# Reading a Nanobody Against a Zinc-Binding Helix

## The site around H119

Start with H119 on the target. It lies in a helix, in the stretch H115-E116-V117-G118-H119, and that HExxH pattern is the classic zinc-binding signature of metallopeptidases. The target is a neutral zinc metallopeptidase from Pseudomonadota, and the sequence may be one domain of it.

Target sequence: MKQSQSGGRRAPDAAAIEAIAIDTLNRLPAAFRAHLGAVVIRVTDFAEDAVLDELGIEDPFDLTGLYSGRPLGEKSVSDSGALPDIIHLYRRPILDEWIADGETLDRLVAHVLIHEVGHHFGLSDADMHALEDDAG

Near this helix runs a strand, G65 to S68, with an exposed edge. To one side lies a patch made of D53, E54, L55, G56 and I57, where two acids sit next to greasy surface. So a binder meets histidines, acids, a strand edge and a little oil, all in one footprint.

The binder is a nanobody, numbered sequentially along the chain shown, not by an antibody scheme.

Starting nanobody: QVQLVETGGGLVQAGGSLRLSCAASGNTSGIIPNGWFRQAPGKQRELVAAITVEGITKYADSVKGRFTISRDNTKGSVYLQMNSLKPEDTAVYYCAALDLDPRGRGSLYWGRGTQVTVSS

Predicted structure:
């Protein structure tokens, strides 16, 4: 019944998560970084309702990250006028998973980011796990 | 490599109909089309229609009652039936594939698009 804690630390903000994500991208092997181009990192508290509806998600806490873009092979065909790829990281769901999970925020954000990048490259689950371990 | 391939676009007079089709070609593991976006010149891309794995459909307000999304689970294809077309429906229409894993990591892909032009 009694509160165990008052005041103190603020939850990590969007800038903290963005910094981890950028550091993770910079640590990827050069072969992968060369293919990413001008990827934009966007951190918001939750996905927009339209995105949740598209994915059939009723609870916004069920979406932690989203890669938005064209499949890798199509970028080589159409350069001009192409929209940038965006990796969305959703702060509140990420923090919720972090509190429930035993890993550090740095490692969690890195794993979310690498999973999104791995799908973009069409990597197998095994290949994505290897990237996650190396980044970790 | 996977490509999302849209077909069925073209020129049509206002009041007419078009049916768009989309399939994933190449290595199709995990990328299944389930939505449509459109982008008119000078505007941001907007959702037109989407369909969930359970068959629940969503539509932009501007197309409700005129457009119908459907999916053939056997072929892994998605379709957009567009009726009562208006000049403001003129845009490039993009097939979309939305994917979500059990840990909440998602992806949204779209194809090269197909032009739909509705003349007045």
């Amino acid at each position: 019944m009694k509160q165990s804690q008052s005041g103190g630390r603020r939850a990590p903000d969007a800038a903290a998560i963005e910094a981890i994500a950028i550091d993770t991208l910079n640590r990827l092997p050069a072969a992968f970084r060369a293919h990413l181009g001008a990827v934009v990192i966007r951190v918001t508290d939750f996905a927009e309702d339209a995105v949740l509806d598209e994915l059939g998600i009723e609870d916004p806490f069920d979406l932690t990250g989203l890669y938005s873009g064209r499949p890798l092979g199509e970028k080589s065909v159409s350069d001009s006028g192409a929209l940038p790829d965006i990796i969305h990281l959703y702060r509140r769901p990420i923090l919720d998973e972090w509190i429930a999970d035993g890993e550090t925020l740095d490692r969690l954000v890195a794993h979310v980011l690498i999973h999104e990048v791995g799908h973009h490259f069409g990597l197998s689950d095994a290949d994505m796990h290897a990237l996650e371990d190396d980044a970790g | 490599q996977v490509q999302l391939v849209e077909t069925g676009g073209g020129l049509v007079q206002a009041g007419g109909s078009l049916r768009l089709s989309c399939a994933a070609s190449g290595n199709t593991s995990g990328i299944i089309p389930n939505g449509w976006f459109r982008q008119a010149p000078g505007k941001q891309r907007e959702l037109v229609a989407a369909i969930t794995v359970e068959g629940i459909t969503k539509y932009a307000d501007s197309v409700k009652g005129r457009f119908t999304i459907s999916r053939d689970n056997t072929k892994g294809s998605v379709y957009l039936q567009m009726n009562s077309l208006k000049p403001e429906d003129t845009a490039v229409y993009y097939c979309a594939a939305l994917d979500l894993d059990p840990r909440g990591r998602g992806s949204l892909y779209w194809g090269r698009g197909t032009q739909v032009t509705v003349s007045s």

Its third loop, CDR3, does most of the work. Binder G104, G106 and L108 pair backbone to backbone with the target strand and the loop before it. Binder R105 forms a salt bridge with target E97, while binder D101 and R103 hydrogen-bond to target H115. Binder F37 and L98 cover target E54.

No laboratory measurement stands behind any of this: structures and outcomes alike are computed. Each mutant is ranked by predicted binding against the parent sequence, meaning the best design so far.

## CDR1 and the patch at L55

The first mutant carries P33→T plus N34→T, two neighbors in CDR1. In the parent, neither the proline nor the asparagine holds a lasting contact with the target. What would you guess?

The pair is predicted to improve binding, and it becomes the new parent sequence. The binder shifts in its pose. T33 now hydrogen-bonds to the backbone of target L55 and rests against that residue, while T34 still makes no lasting contact. Binder L98 also reaches target I57. A likely reason is that threonine brings a hydroxyl where proline had no polar group to offer, though the two substitutions arrive together.

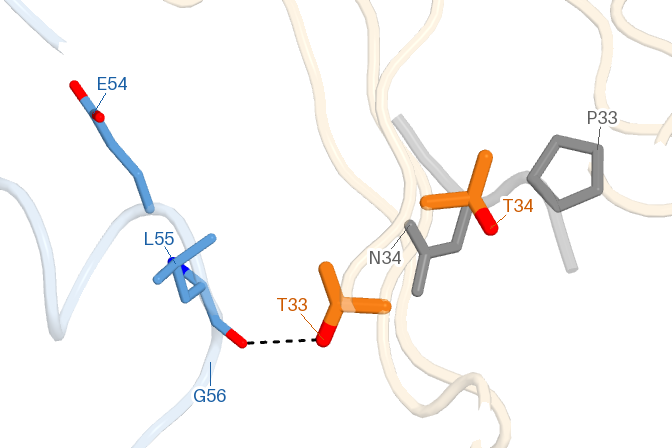
Close-up of P33→T and N34→T near target E54, L55 and G56, with the old side chains in gray, the new ones in orange and the target in blue. Dashes in these pictures mark polar contacts in a single prediction; the text counts only contacts that most of the models share.

## CDR3 over the histidine helix

Next come D101→Y plus S107→P, both in CDR3. In the parent, D101 hydrogen-bonds to target H115, and S107 does the same with target H119.

This mutant ranks far lower, so the parent stays. The model finds no placement it trusts, which leaves no new contacts to read. Tyrosine is much larger than aspartate and carries no charge, which may be part of the trouble; the pair cannot tell us how much.

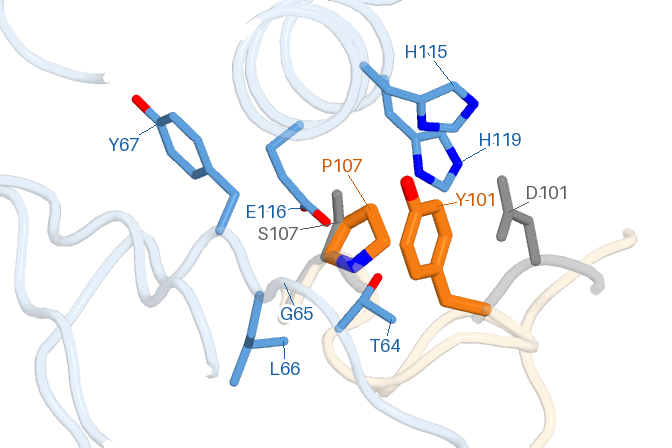
Close-up of D101→Y and S107→P, with target T64, G65, L66, Y67, H115, E116 and H119.

Now R105→Y plus S107→D. The arginine is busy: it forms a salt bridge with target E97, hydrogen-bonds to target T64, and lies along H115 and E116. S107 is again the partner of H119.

Binding is predicted to be strongly impaired, and the parent is kept. Once more the model cannot settle on a dependable pose. Tyrosine has no positive charge to set against E97, and that loss probably matters.

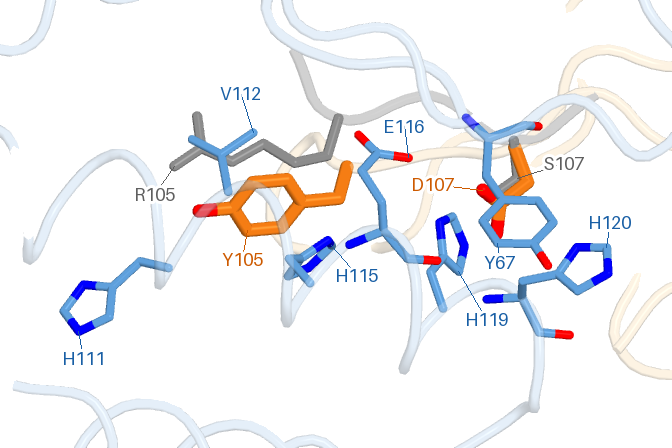
Close-up of R105→Y and S107→D, with target Y67, H111, V112, H115, E116, H119 and H120.

The following mutant joins G104→P to R105→G. G104 pairs through its backbone with target T64 and G65, and R105 holds the contacts just described.

It, too, ranks far below the parent, which carries on unchanged. No reliable complex emerges. Glycine, like tyrosine, leaves target E97 without its charged partner, so the same inference applies, but the proline next door could be just as much to blame.

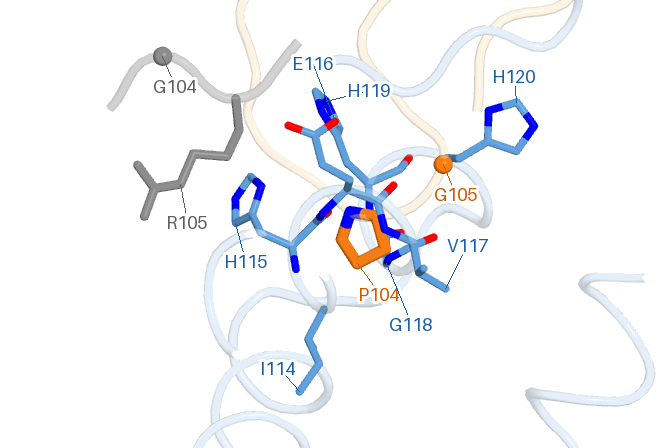
Close-up of G104→P and R105→G, with target I114, H115, E116, V117, G118, H119 and H120.

D101→N plus Y109→L is the next combination. D101 still hydrogen-bonds to target H115. The side chain of Y109 hydrogen-bonds to the backbone of H119, and its ring lies against H120.

The prediction is a large loss, and neither substitution is carried forward. The modelled pose is again too uncertain to interpret. Leucine has no aromatic ring to lay against H120, which is one plausible contributor.

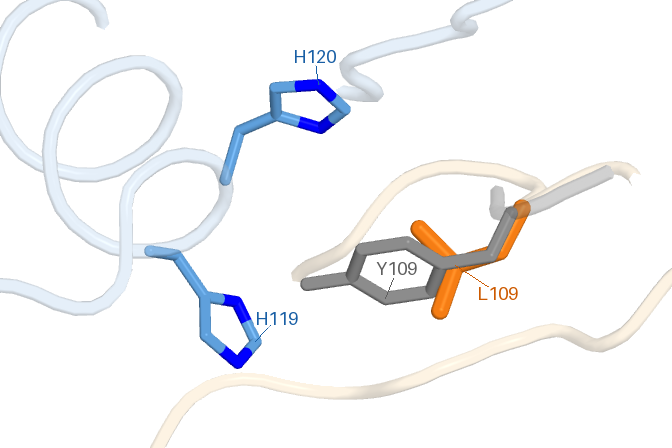
Close-up of Y109→L, with target H119 and H120.

## CDR1 between L55 and H119

Back to CDR1, with G30→R plus T33→W. G30 has no lasting contact in the parent. T33 holds the backbone of target L55 and touches its side chain.

Together they are predicted to improve binding, and this mutant becomes the parent sequence. R30 hydrogen-bonds to target H119 and lies against it. W33 hydrogen-bonds to the backbone of target E54 and covers both E54 and L55. Elsewhere, binder R105 gains a hydrogen bond to H111, binder K58 trades its salt bridge with D53 for a hydrogen bond to that residue's backbone, and binder L98 lets go of I57. The larger side chains probably help by reaching more of the target, but credit stays shared.

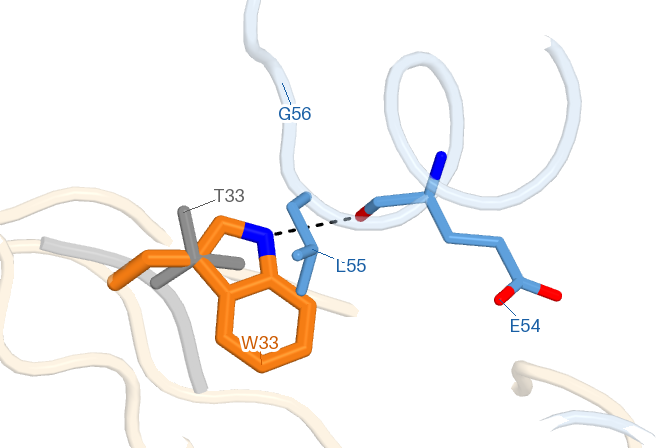
Close-up of T33→W, with target E54, L55 and G56.

## CDR2 and the middle of CDR3

In this parent, D101 has drifted to a marginal position near target H119. The next mutant changes it to glutamate and adds a CDR2 substitution: E54→N plus D101→E. That E54 is the binder's own, and it has no lasting contact with the target.

The mutant ranks far lower, and the parent holds. No trustworthy pose comes back. The contacts do not explain so large a drop, since neither old residue was doing much at the interface.

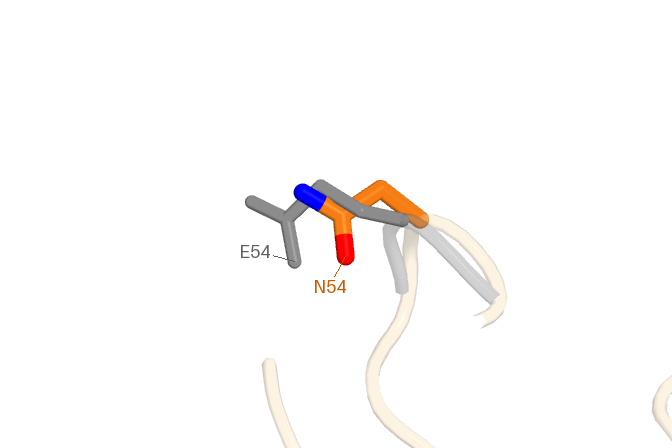
Close-up of E54→N in the binder, with no target residue near enough to be drawn.

L98→V plus S107→G follows. L98 rests on target L55, and S107 has only glancing contact with L66, Y67, E116, H119 and H120.

Binding is predicted to suffer badly, and the parent sequence remains. The model offers no firm placement. Valine is smaller than leucine and may leave the surface at L55 less well covered, though the glycine could also be responsible.

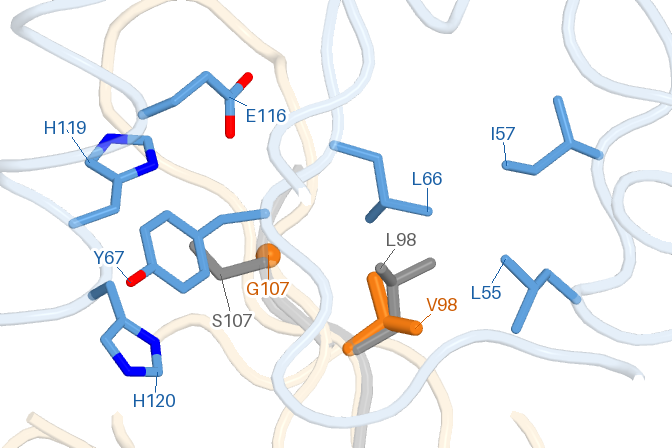
Close-up of L98→V and S107→G, with target L55, I57, L66, Y67, E116, H119 and H120.

D101→E returns, this time with S107→L. As before, both old residues sit only loosely against the helix.

Again the mutant falls far below the parent and is set aside, with no dependable pose. Glutamate keeps the negative charge of D101, so lost charge cannot be the explanation there. The contacts do not supply another.

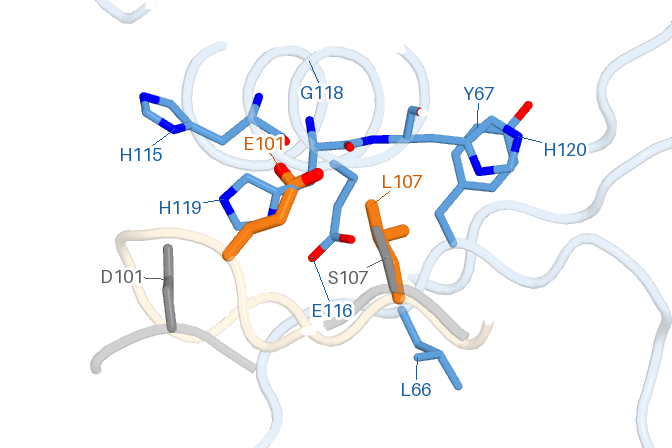
Close-up of D101→E and S107→L, with target L66, Y67, H115, E116, G118, H119 and H120.

## The glycine turn and its neighbors

Consider G106→N plus Y109→T. G106 pairs by backbone with target G65 and Y67, and its backbone also hydrogen-bonds to E116. Y109 holds the H119 backbone and lies against H120.

This ranks far lower, and the parent is retained. The complex is not modelled with any confidence. Asparagine puts a side chain where glycine had none, and that added bulk may disturb the close backbone pairing; the loss of the tyrosine ring is a second candidate.

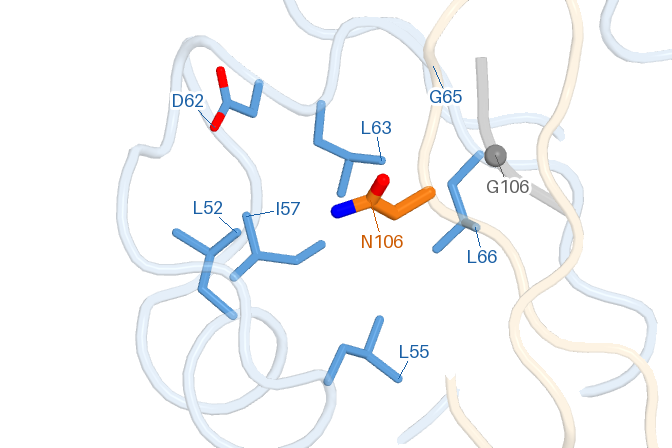
Close-up of G106→N, with target L52, L55, I57, D62, L63, G65 and L66.

Then L98→W plus D99→N. L98 sits on target L55, and D99 comes only marginally near H119.

A large loss is predicted, so nothing changes in the parent. The pose is unreliable here as well. Tryptophan is far bulkier than leucine, and having seen the smaller valine fare poorly too, we might suspect that size matters at 98. Neither mutant tests that position alone.

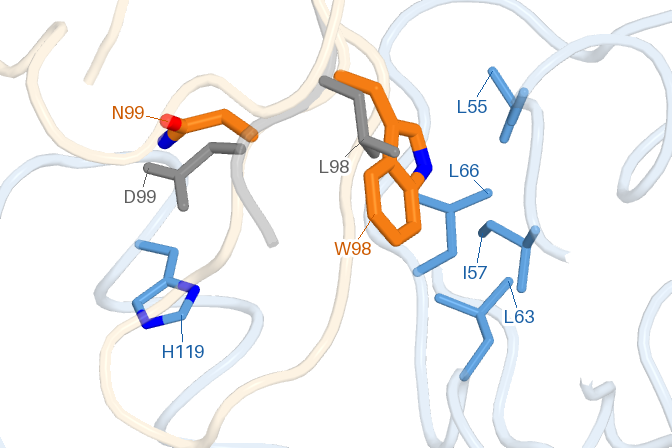
Close-up of L98→W and D99→N, with target L55, I57, L63, L66 and H119.

The next pair is D101→S plus G104→H. D101 is still marginal, while G104 pairs with target T64 and G65.

It ranks well below the parent, which goes forward as it was. The model reaches no settled arrangement. Histidine adds a sizeable ring at a glycine that runs close to the target backbone, and crowding is a reasonable guess.

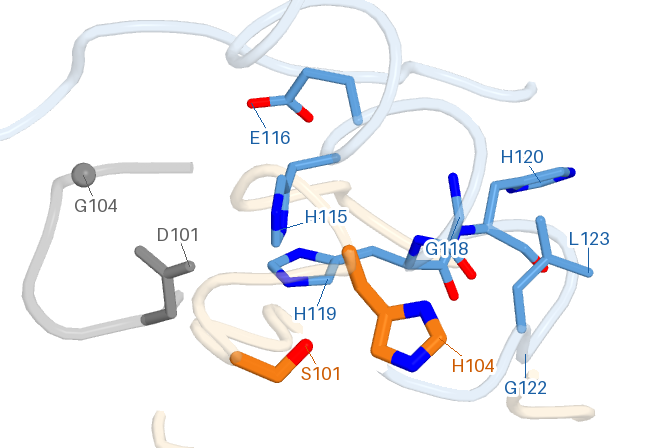
Close-up of D101→S and G104→H, with target H115, E116, G118, H119, H120, G122 and L123.

## CDR1 and K58 at the acidic edge

W33→L plus K58→L touches the other side of the site. W33 hydrogen-bonds to the backbone of target E54 and covers E54 and L55. The side chain of K58 hydrogen-bonds to the backbone of D53.

Binding is predicted to be severely impaired, and the parent stands. There is no credible pose to inspect. Leucine cannot form side-chain hydrogen bonds, so both of those links would be lost, a likely cause.

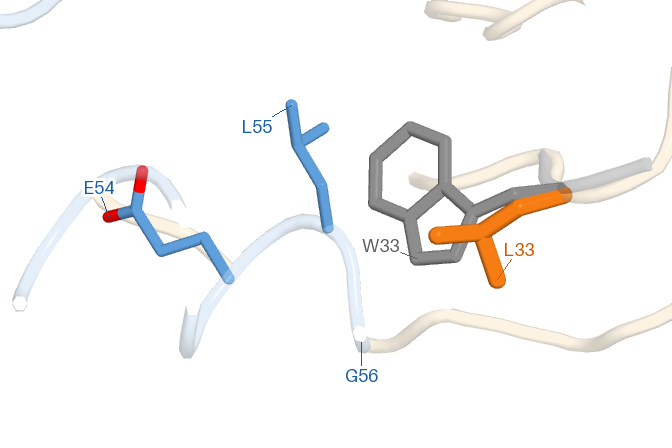
Close-up of W33→L, with target E54, L55 and G56.

R30→Y plus G104→S spans both ends of the site. R30 hydrogen-bonds to target H119, and G104 keeps its backbone pairing with T64 and G65.

The mutant ranks far lower and is not carried forward. Its placement is uncertain. Tyrosine gives up the arginine's charge and reach, while serine adds a small side chain to the glycine; the contacts cannot separate the two.

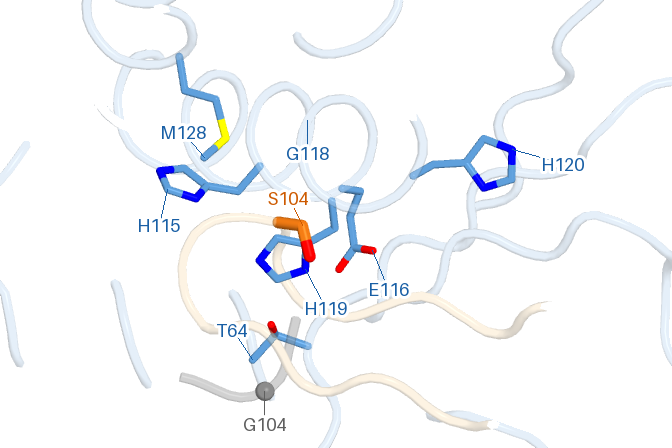
Close-up of G104→S, with target T64, H115, E116, G118, H119, H120 and M128.

Finally, W33→R plus S107→V. W33 has the E54 and L55 contacts we know, and S107 still only grazes the strand and helix.

This pair is predicted to improve binding and replaces the parent. R33 hydrogen-bonds to the backbones of target E54 and L55 and rests against L55 and G56. V107 now sits against Y67, H119 and H120. Binder K58 regains its salt bridge with D53, F37 covers E54, and L108 reaches L55. Arginine's positive charge probably suits this acidic edge, but the valine shares the credit.

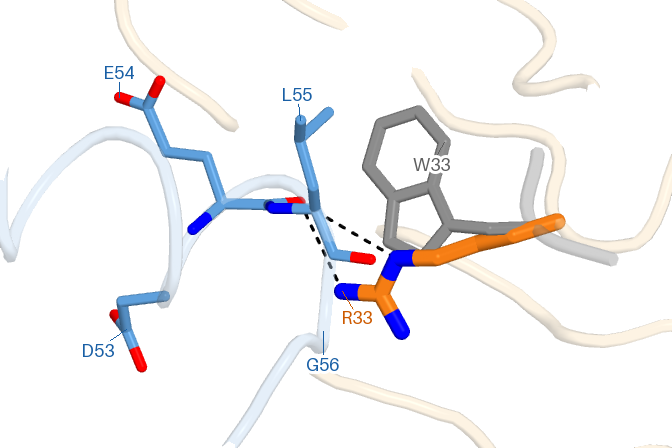
Close-up of W33→R, with target D53, E54, L55 and G56.

## The whole interface

That last mutant is the best design overall. It differs from the start by G30→R, P33→R, N34→T and S107→V, and it ranks far higher in predicted binding. The model is confident in its interface, but whether it binds in reality is unknown.

Final nanobody: QVQLVETGGGLVQAGGSLRLSCAASGNTSRIIRTGWFRQAPGKQRELVAAITVEGITKYADSVKGRFTISRDNTKGSVYLQMNSLKPEDTAVYYCAALDLDPRGRGVLYWGRGTQVTVSS

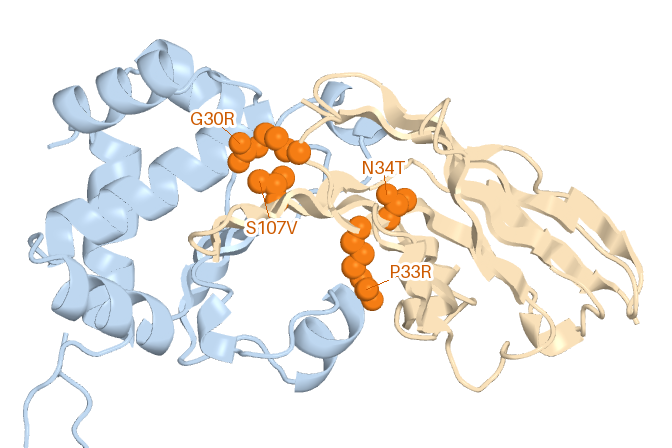
The whole final complex, with the target in pale blue, the binder in pale orange and the side chains that differ from the start as orange spheres.

## What this target wants from a binder

The predictions favor a CDR3 that lies along the target's T64 to Y67 edge through its backbone. Binder positions 104 and 106 are best left as glycine: every replacement tried there ranks far lower, though always with a second substitution alongside. Between them, position 105 wants arginine for target E97, and both uncharged replacements do badly in their pairs.

At the acidic patch, position 33 favors a side chain that can hydrogen-bond to the backbone of E54 or L55. Threonine, tryptophan and arginine each appear in an improved mutant, while leucine appears in a poor one. Lysine at 58 suits D53, and its only replacement, leucine, comes in that same poor mutant.

Over the histidines, arginine at 30 and tyrosine at 109 look worth keeping. Position 107 accepts serine, and valine in the best design; proline, aspartate, glycine and leucine all fall in poor pairs. Leucine at 98 is the safest size seen. Aspartate at 101 is puzzling: every mutant that changes it ranks far lower, yet its contacts are slight in the later parents, so keep it without claiming to know why.

Above all, avoid bulk at the glycines and the loss of positive charge opposite the target's acids.